Supplementary note: sequential side-chain swaps in a nanobody against a putative uroporphyrin-III C-methyltransferase

The target is a putative uroporphyrin-III C-methyltransferase from Lactobacillales, possibly a single domain of it: MTKIKLVRIYEHEQPAGYRILVDRLWPRGKSKKDANLDEWVKEIGPSTELRKWFNHDDTKYPEFRQKYIAELEHNPVTVSFVTRVKDELAKQDVLFLYGAKNKEHNQAVVLKEYVEQRL
The starting nanobody, with both chains numbered sequentially: QVQLVETGGGLVQPGGSLRLSCAASGFDFEGSVMGWARQVPGKGLEWVSYINLNGKTDYQDSVKGRFTISRDNAKSTVYLQMNSLKPEDTAVYYCATGLFGPSSPFGMGSWGQGTQVTVSS

Modelled complex:
Amino acid sequence: MTKIKLVRIYEHEQPAGYRILVDRLWPRGKSKKDANLDEWVKEIGPSTELRKWFNHDDTKYPEFRQKYIAELEHNPVTVSFVTRVKDELAKQDVLFLYGAKNKEHNQAVVLKEYVEQRL
Amino acid sequence: QVQLVETGGGLVQPGGSLRLSCAASGFDFEGSVMGWARQVPGKGLEWVSYINLNGKTDYQDSVKGRFTISRDNAKSTVYLQMNSLKPEDTAVYYCATGLFGPSSPFGMGSWGQGTQVTVSS
């Protein structure tokens, strides 16, 4: 059974699967060759305004989650993104790559939960 | 502004070959998935192929082994080499970028004007 996995792009070990970068900004210090992405969907990431407001402040994470879900619900690319992930899950694991240091409180966690409820 | 311009269509006999080209501009071509879809007369729109950022490709089953997608990042151009053409390949072929695939042939992305391919005796 294929799964969506969250993978920090800076980890030395990268599992096999379809590699989607879900950050709006390109991860600092990574070349496109080293990142070895199948796809970069920057438009699915939180808005610049929401990212700056959150500013990696873990105390804001519950509100960040609610705000990002609201952005996803009004984002014109969301349906196509979910459909793309569904198509790939029929063949292999899908990796949501992200740059944030906090593995528990970042946008990729929210995005994975959102997509899984709509598979 | 995203622009995609397809060329290379035409009339060809069954068993023949054509090479489609798509000149792209106005976006980060190297950072984008590129692909082809086709509007088949009387059937509608179907996905044909895509090529990922890392050069990985996939194809609709009906064209696998006959069609080859490729990209030249230096020229911001994607190609579709079509061999062993059949009458059922007759369609308007569109170049595309963005979120598309088997379930969503046009997805959320940009499309060109199309180029007609007609396979007939």
All structures and outcomes below are computed rather than measured, so experiments could tell a different story.

The first variant is F100Q/P102S, two swaps in CDR3. In the starting design, F100 lies lightly against the target's R84, and P102 is just within reach of the target's D87. Predicted binding is greatly reduced, and the baseline stays as it is. The model no longer settles on a reliable placement for either new side chain. The original contacts are too slight to explain so large a drop, and the two swaps cannot be separated.

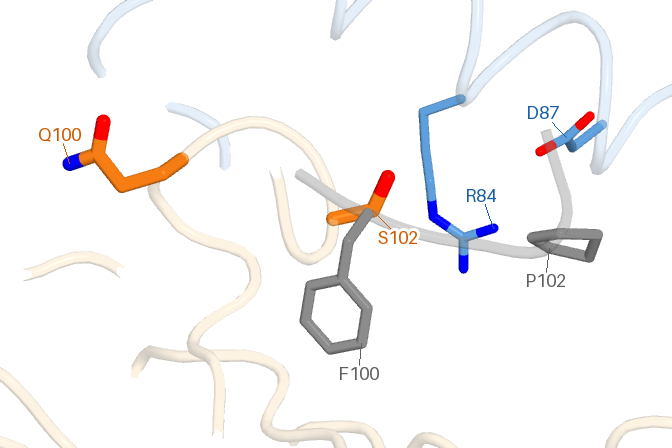
F100Q/P102S laid onto the earlier design's pose, near target residues R84 and D87, with old side chains in gray, new ones in orange and target residues in blue. Here and below, any dashes link polar atoms that lie close in one sampled model; the description keeps to bonds found in a majority of the models.

The next variant, L53I/L99I/S104H, spans two loops. In CDR2, L53 rests on the target's L37, D38 and E39 and pairs backbone to backbone with D38. In CDR3, L99 sits against V41, S80, F81 and R84, while S104 only grazes T83. Computed binding goes down sharply, so none of the swaps is kept. No dependable pose emerges from which to read new contacts. Isoleucine is as greasy as leucine but branches differently, so shape may matter at 53 or 99, though the histidine could equally be to blame.

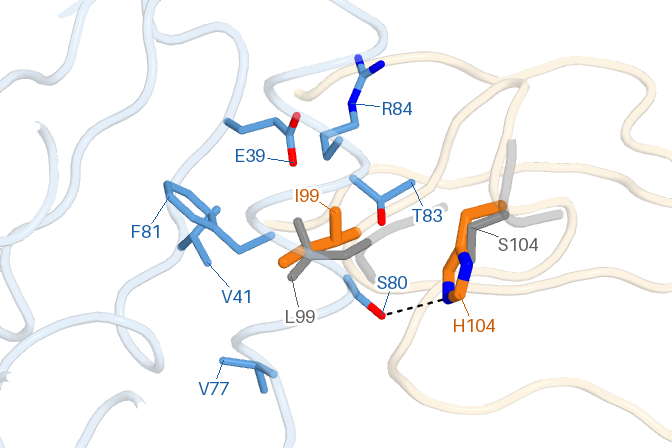
L99I and S104H, with target residues E39, V41, V77, S80, F81, T83 and R84.

M108S is a single swap near the end of CDR3. M108 covers the target's P76, V77 and S80, and its backbone hydrogen-bonds to S80. Predicted affinity holds level, and the baseline keeps its methionine. S108 still touches V77 and retains the backbone hydrogen bond, but gives up the side-chain contact with P76 and S80. The retained contacts may be enough to offset the smaller surface.

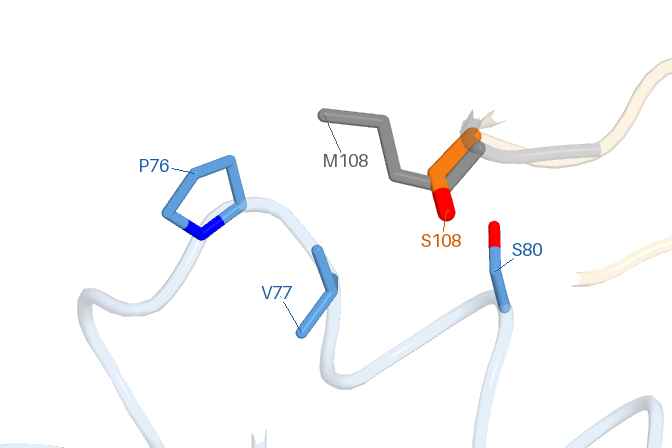
M108S, with target residues P76, V77 and S80.

N52Y/G101H pairs a CDR2 swap with one in CDR3. N52 lies against the target's Y18 and D38 and hydrogen-bonds to both; G101 has only faint contact with D87. Predicted binding is reduced, and the baseline is unchanged. Y52 still lies on Y18 and D38 but makes neither hydrogen bond, and H101 adds no more than G101 did. Elsewhere, D28 trades its salt bridge with K32 for one with K42, E30 takes up K32, and Y50 loses its packing on R84 and its hydrogen bond to E88. The lost polar contacts probably contribute, though the swaps are not tested apart.

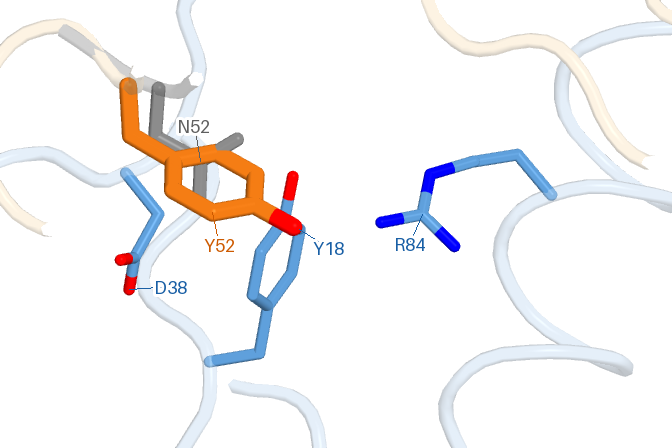
N52Y, with target residues Y18, D38 and R84.

G31L/S104D joins CDR1 and CDR3. G31 is at the edge of the target's K32 and W40, and S104 makes slight contact with T83. Predicted affinity increases, and both swaps are carried forward. L31 now packs on W26, K32 and W40, while D104 hydrogen-bonds to S80. E30 gains a backbone hydrogen bond to K32, but D28 loses its salt bridge there, and N54 loses its packing on L37 and their backbone pairing. The likely benefit is a nonpolar side chain where glycine offered none, with an uncertain share owed to D104.

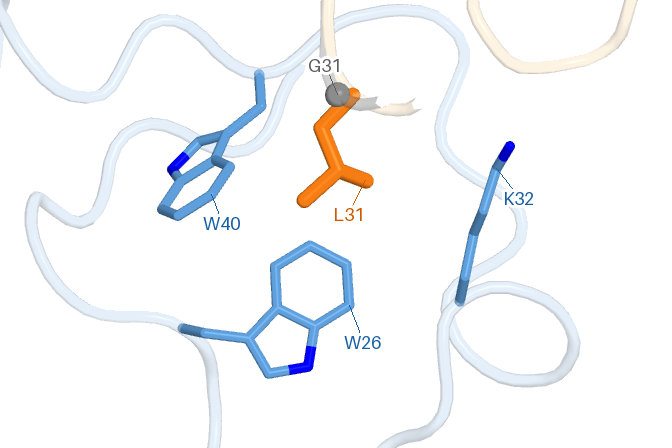
G31L, with target residues W26, K32 and W40.

Y50W/L53W/L99Y places larger aromatic side chains at three positions. Y50 packs on the target's R84 and hydrogen-bonds to R84, E88 and K91; L53 and L99 hold the contacts already described. Computed binding falls steeply, and the baseline stands. The interface cannot be modelled with confidence, so there are no new contacts to interpret. Extra bulk at several closely packed positions is a plausible cause, but no single swap can be singled out.

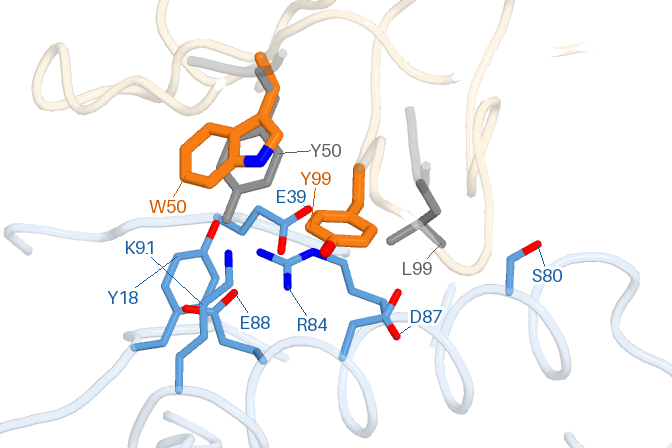
L99Y and Y50W, with target residues Y18, E39, S80, R84, D87, E88 and K91.

L99G/F100N/P102L alters three neighbours in CDR3. L99 fills the patch of V41, S80, F81 and R84, F100 lightly meets R84, and P102 now packs on D87. Predicted binding is far lower than the baseline's, and all three swaps are dropped. Again the model gives no trustworthy placement. Glycine has no side chain to cover the nonpolar patch, which may account for part of the loss.

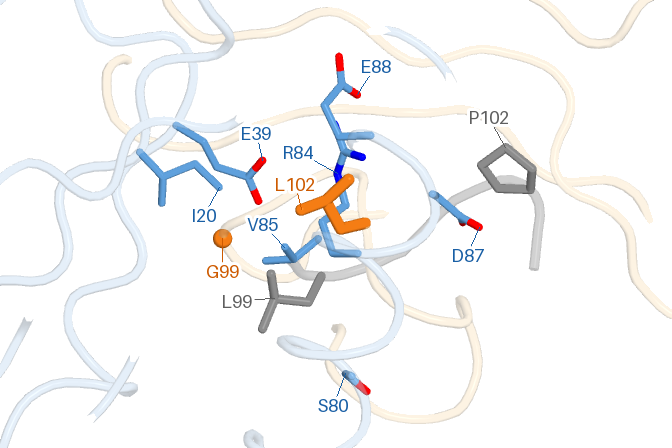
L99G and P102L laid onto the earlier design's pose, with target residues I20, E39, S80, R84, V85, D87 and E88.

G101S/F106L/M108S also stays within CDR3. G101 scarcely meets the target's D87, F106 has no lasting target contact, and M108 covers P76, V77 and S80 with a backbone hydrogen bond to S80. Predicted binding is improved, and this triple becomes the baseline. S101 packs on R84 and D87 and hydrogen-bonds to D87. S108 keeps V77 and the backbone bond, while its side chain hydrogen-bonds to S80 and to the backbone of P76. L106 still touches nothing steadily. L99 gains V77, though Y50 loses its packing on R84 and its hydrogen bond to E88. Small polar side chains seem to suit this stretch, but the gain belongs to the set.

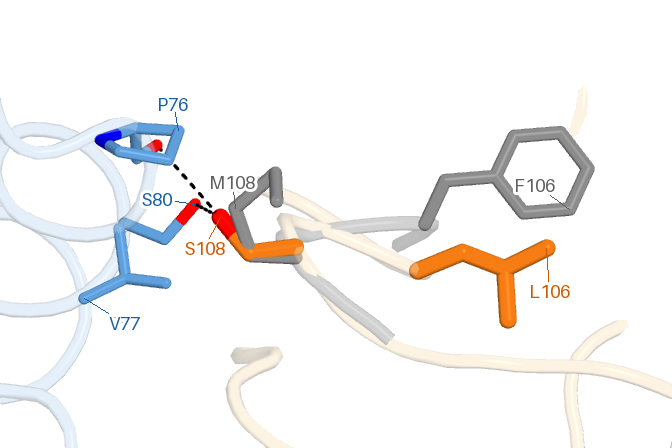
M108S and F106L, with target residues P76, V77 and S80.

E30D/N52R/D58Y changes charge and size in CDR1 and CDR2. E30 forms a salt bridge with the target's K32, N52 packs on and hydrogen-bonds to D38, and D58 forms a salt bridge with K91. Predicted affinity decreases severely, leaving the baseline in place. D30 keeps the bond to K32. R52 gains salt bridges with D38 and E88 but brings its positive charge close to K91, and Y58 merely packs on K91. Repulsion at 52 and the lost charge pair at 58 are reasonable suspects, not separable here.

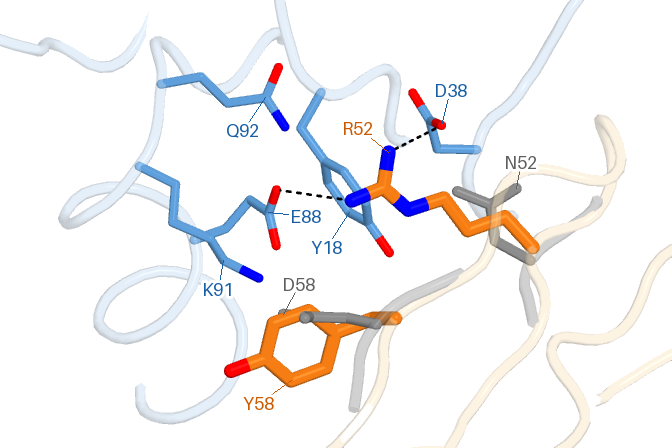
N52R and D58Y, with target residues Y18, D38, E88, K91 and Q92.

L53F tests the CDR2 leucine alone. L53 packs on the target's L37, D38 and E39 and shares a backbone pairing with D38. Computed binding goes down by a wide margin, and L53 remains. F53 touches those same three residues and K32 as well, yet the pairing with D38 disappears, as does Y50's hydrogen bond to K91. The larger ring probably disturbs the fit: more contact does not make up for the lost hydrogen bonds.

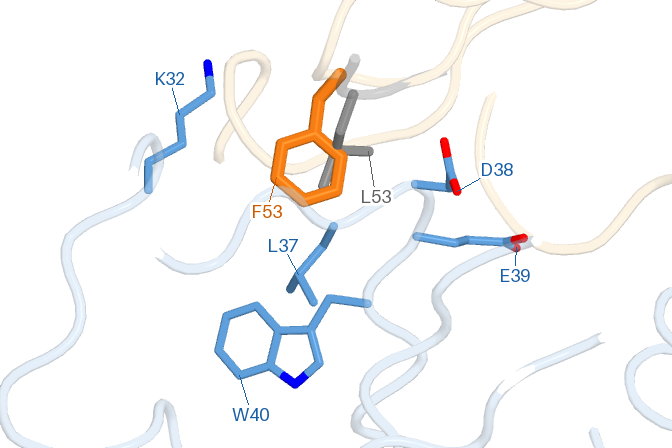
L53F, with target residues K32, L37, D38, E39 and W40.

D28L/L99F/S103Y affects CDR1 and CDR3. D28 forms a salt bridge with the target's K32, L99 packs on V41, V77, S80, F81 and R84, and S103 hydrogen-bonds to D87 through both backbone and side chain. Predicted binding is heavily reduced, and the baseline does not move. The new side chains have no reliable pose. L28 cannot carry the charge that pairs with K32, but the other two swaps may matter just as much.

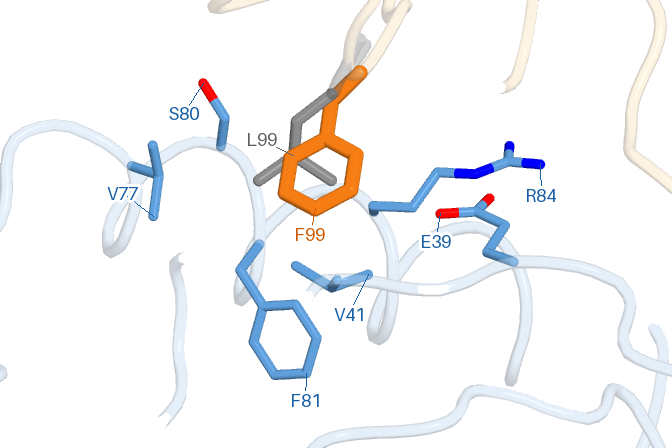
L99F, with target residues E39, V41, V77, S80, F81 and R84.

N52S is a lone swap in CDR2. N52 packs on the target's D38 and hydrogen-bonds to it. Predicted affinity increases, and S52 joins the baseline. S52 keeps both contacts and also packs on Y18. Around it, Y50 regains a hydrogen bond to E88, N54 pairs backbone to backbone with L37, and K56 hydrogen-bonds to the backbone of G17. A small polar side chain appears to satisfy D38 while letting its neighbours settle.

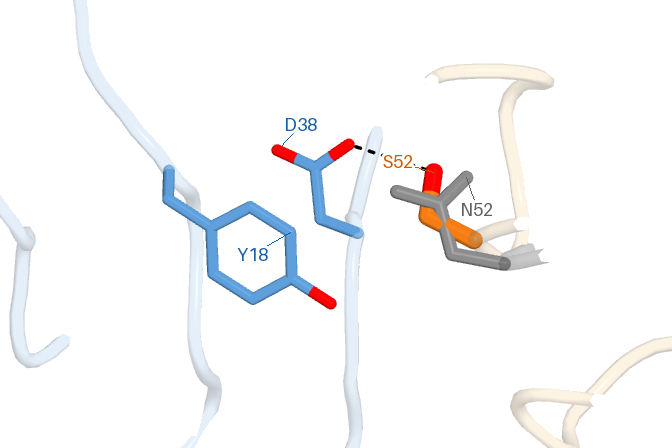
N52S, with target residues Y18 and D38.

L99K/P102F/S103I returns to CDR3. L99 covers the nonpolar patch around V41, V77 and F81, P102 packs on the target's D87, and S103 makes its two hydrogen bonds to D87. Computed binding drops a long way, and the swaps are discarded. K99 has only loose contact with E39, V41 and E43, while F102 and I103 hold nothing steadily; S101 also loses R84 and D87. A charged side chain is a poor match for a nonpolar patch, and I103 has no polar group to offer D87.

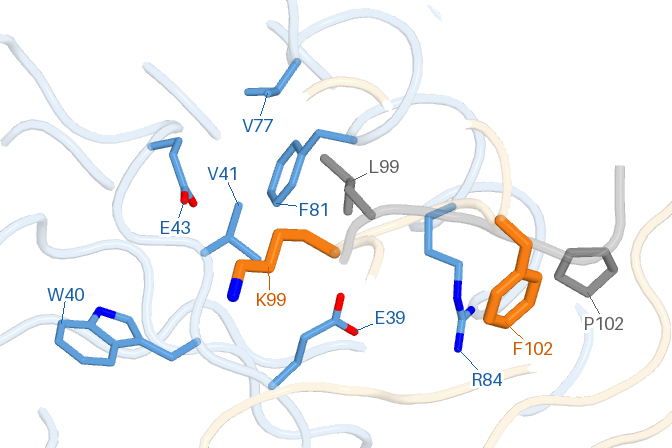
L99K and P102F, with target residues E39, W40, V41, E43, V77, F81 and R84.

D28L/S101I puts nonpolar side chains in CDR1 and CDR3. D28 pairs with the target's K32, and S101 packs on T83, R84 and D87 with a hydrogen bond to D87. Predicted binding is much weaker, and the baseline holds. L28 finds no stable partner, and I101 shifts to S80 and T83. E30's salt bridge with K32, L99's contact with V77 and P102's with D87 vanish too. Losing polar partners for K32 and D87 is the likeliest common thread.

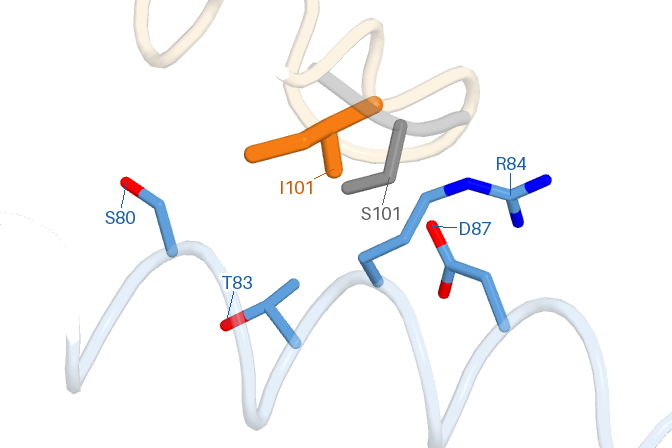
S101I, with target residues S80, T83, R84 and D87.

G98T/L99V/D104A makes three modest changes in CDR3. G98 skims the target's E39, L99 fills its usual patch, and D104 has light contact with S80, T83 and D87. Predicted affinity decreases drastically, and nothing is adopted. V99 reaches only R84, T98 has no steady contact, and A104 packs on T83. S101 loses R84, and S108 loses V77 and its backbone hydrogen bond to S80. Valine is shorter than leucine and may leave the patch uncovered, although its share of the loss is unknown.

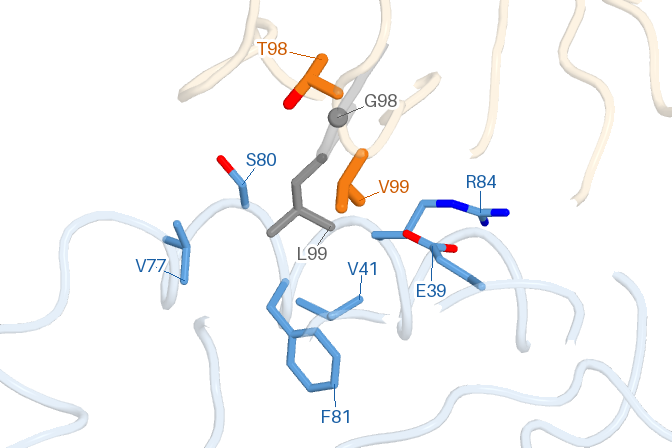
L99V and G98T, with target residues E39, V41, V77, S80, F81 and R84.

S108M restores methionine at 108 by itself. S108 packs on the target's V77 and hydrogen-bonds to S80 through backbone and side chain. Predicted binding is reduced, so S108 stays. M108 adds packing on P76 and S80 and keeps the backbone bond, but lacks the side-chain bond; Y50 gains a hydrogen bond to R84, while L99 loses V77. In this context, serine's polar contact seems worth more than methionine's extra surface.

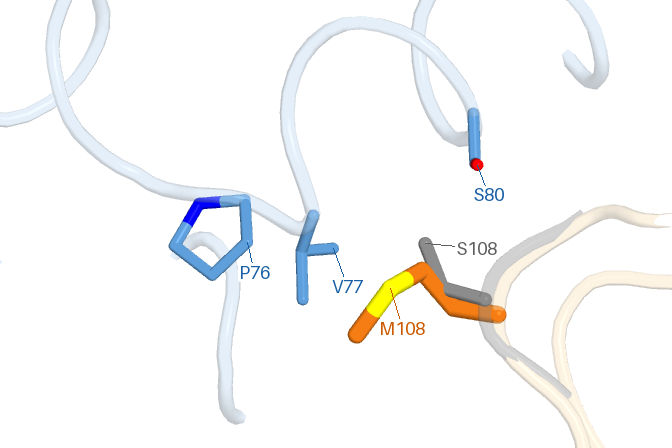
S108M, with target residues P76, V77 and S80.

The overall best is therefore the baseline that includes N52S. It differs from the start by G31L, N52S, G101S, S104D, F106L and M108S, and its predicted binding is far better than the starting design's.

The final nanobody: QVQLVETGGGLVQPGGSLRLSCAASGFDFELSVMGWARQVPGKGLEWVSYISLNGKTDYQDSVKGRFTISRDNAKSTVYLQMNSLKPEDTAVYYCATGLFSPSDPLGSGSWGQGTQVTVSS

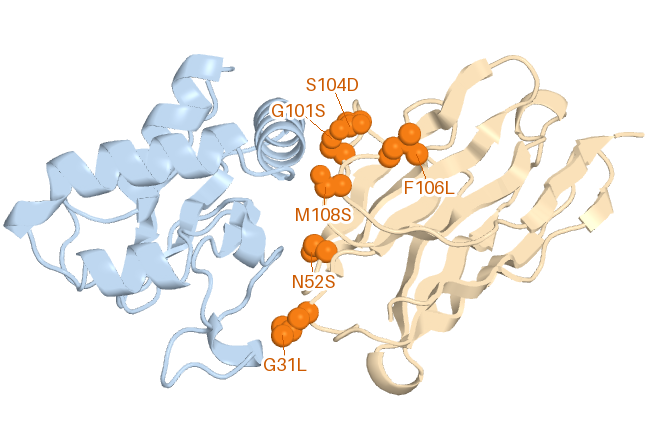
The whole final complex, with the target in pale blue, the binder in pale orange and the side chains that differ from the start as orange spheres.

Taken together, the predictions favor a binder that matches a nonpolar patch and its charged surroundings. Position 99 faces V41, V77 and F81 and favors leucine: isoleucine, valine, phenylalanine, tyrosine, glycine and lysine all appear in much weaker variants, though never alone. Position 53 also favors leucine, with phenylalanine clearly unfavorable by itself. Position 31 appears to welcome a nonpolar side chain beside W26 and W40. At 52, small and polar is best supported: serine helps alone, while tyrosine and arginine appear in losing combinations. Serines at 101 and 103 suit D87, and serine at 108 suits S80, although its advantage over methionine depends on the surrounding design. Acids at 28, 30 and 58 offer partners for K32 and K91, and K56 pairs with D38; evidence for the acids comes only from combined swaps, and K56 is never varied. F100, P102 and Y50 are best left alone, since every variant changing them does much worse, for reasons the contacts only partly show. The main things to avoid are bulk at 53, charge at 99 and nonpolar replacements for the polar side chains facing K32 and D87.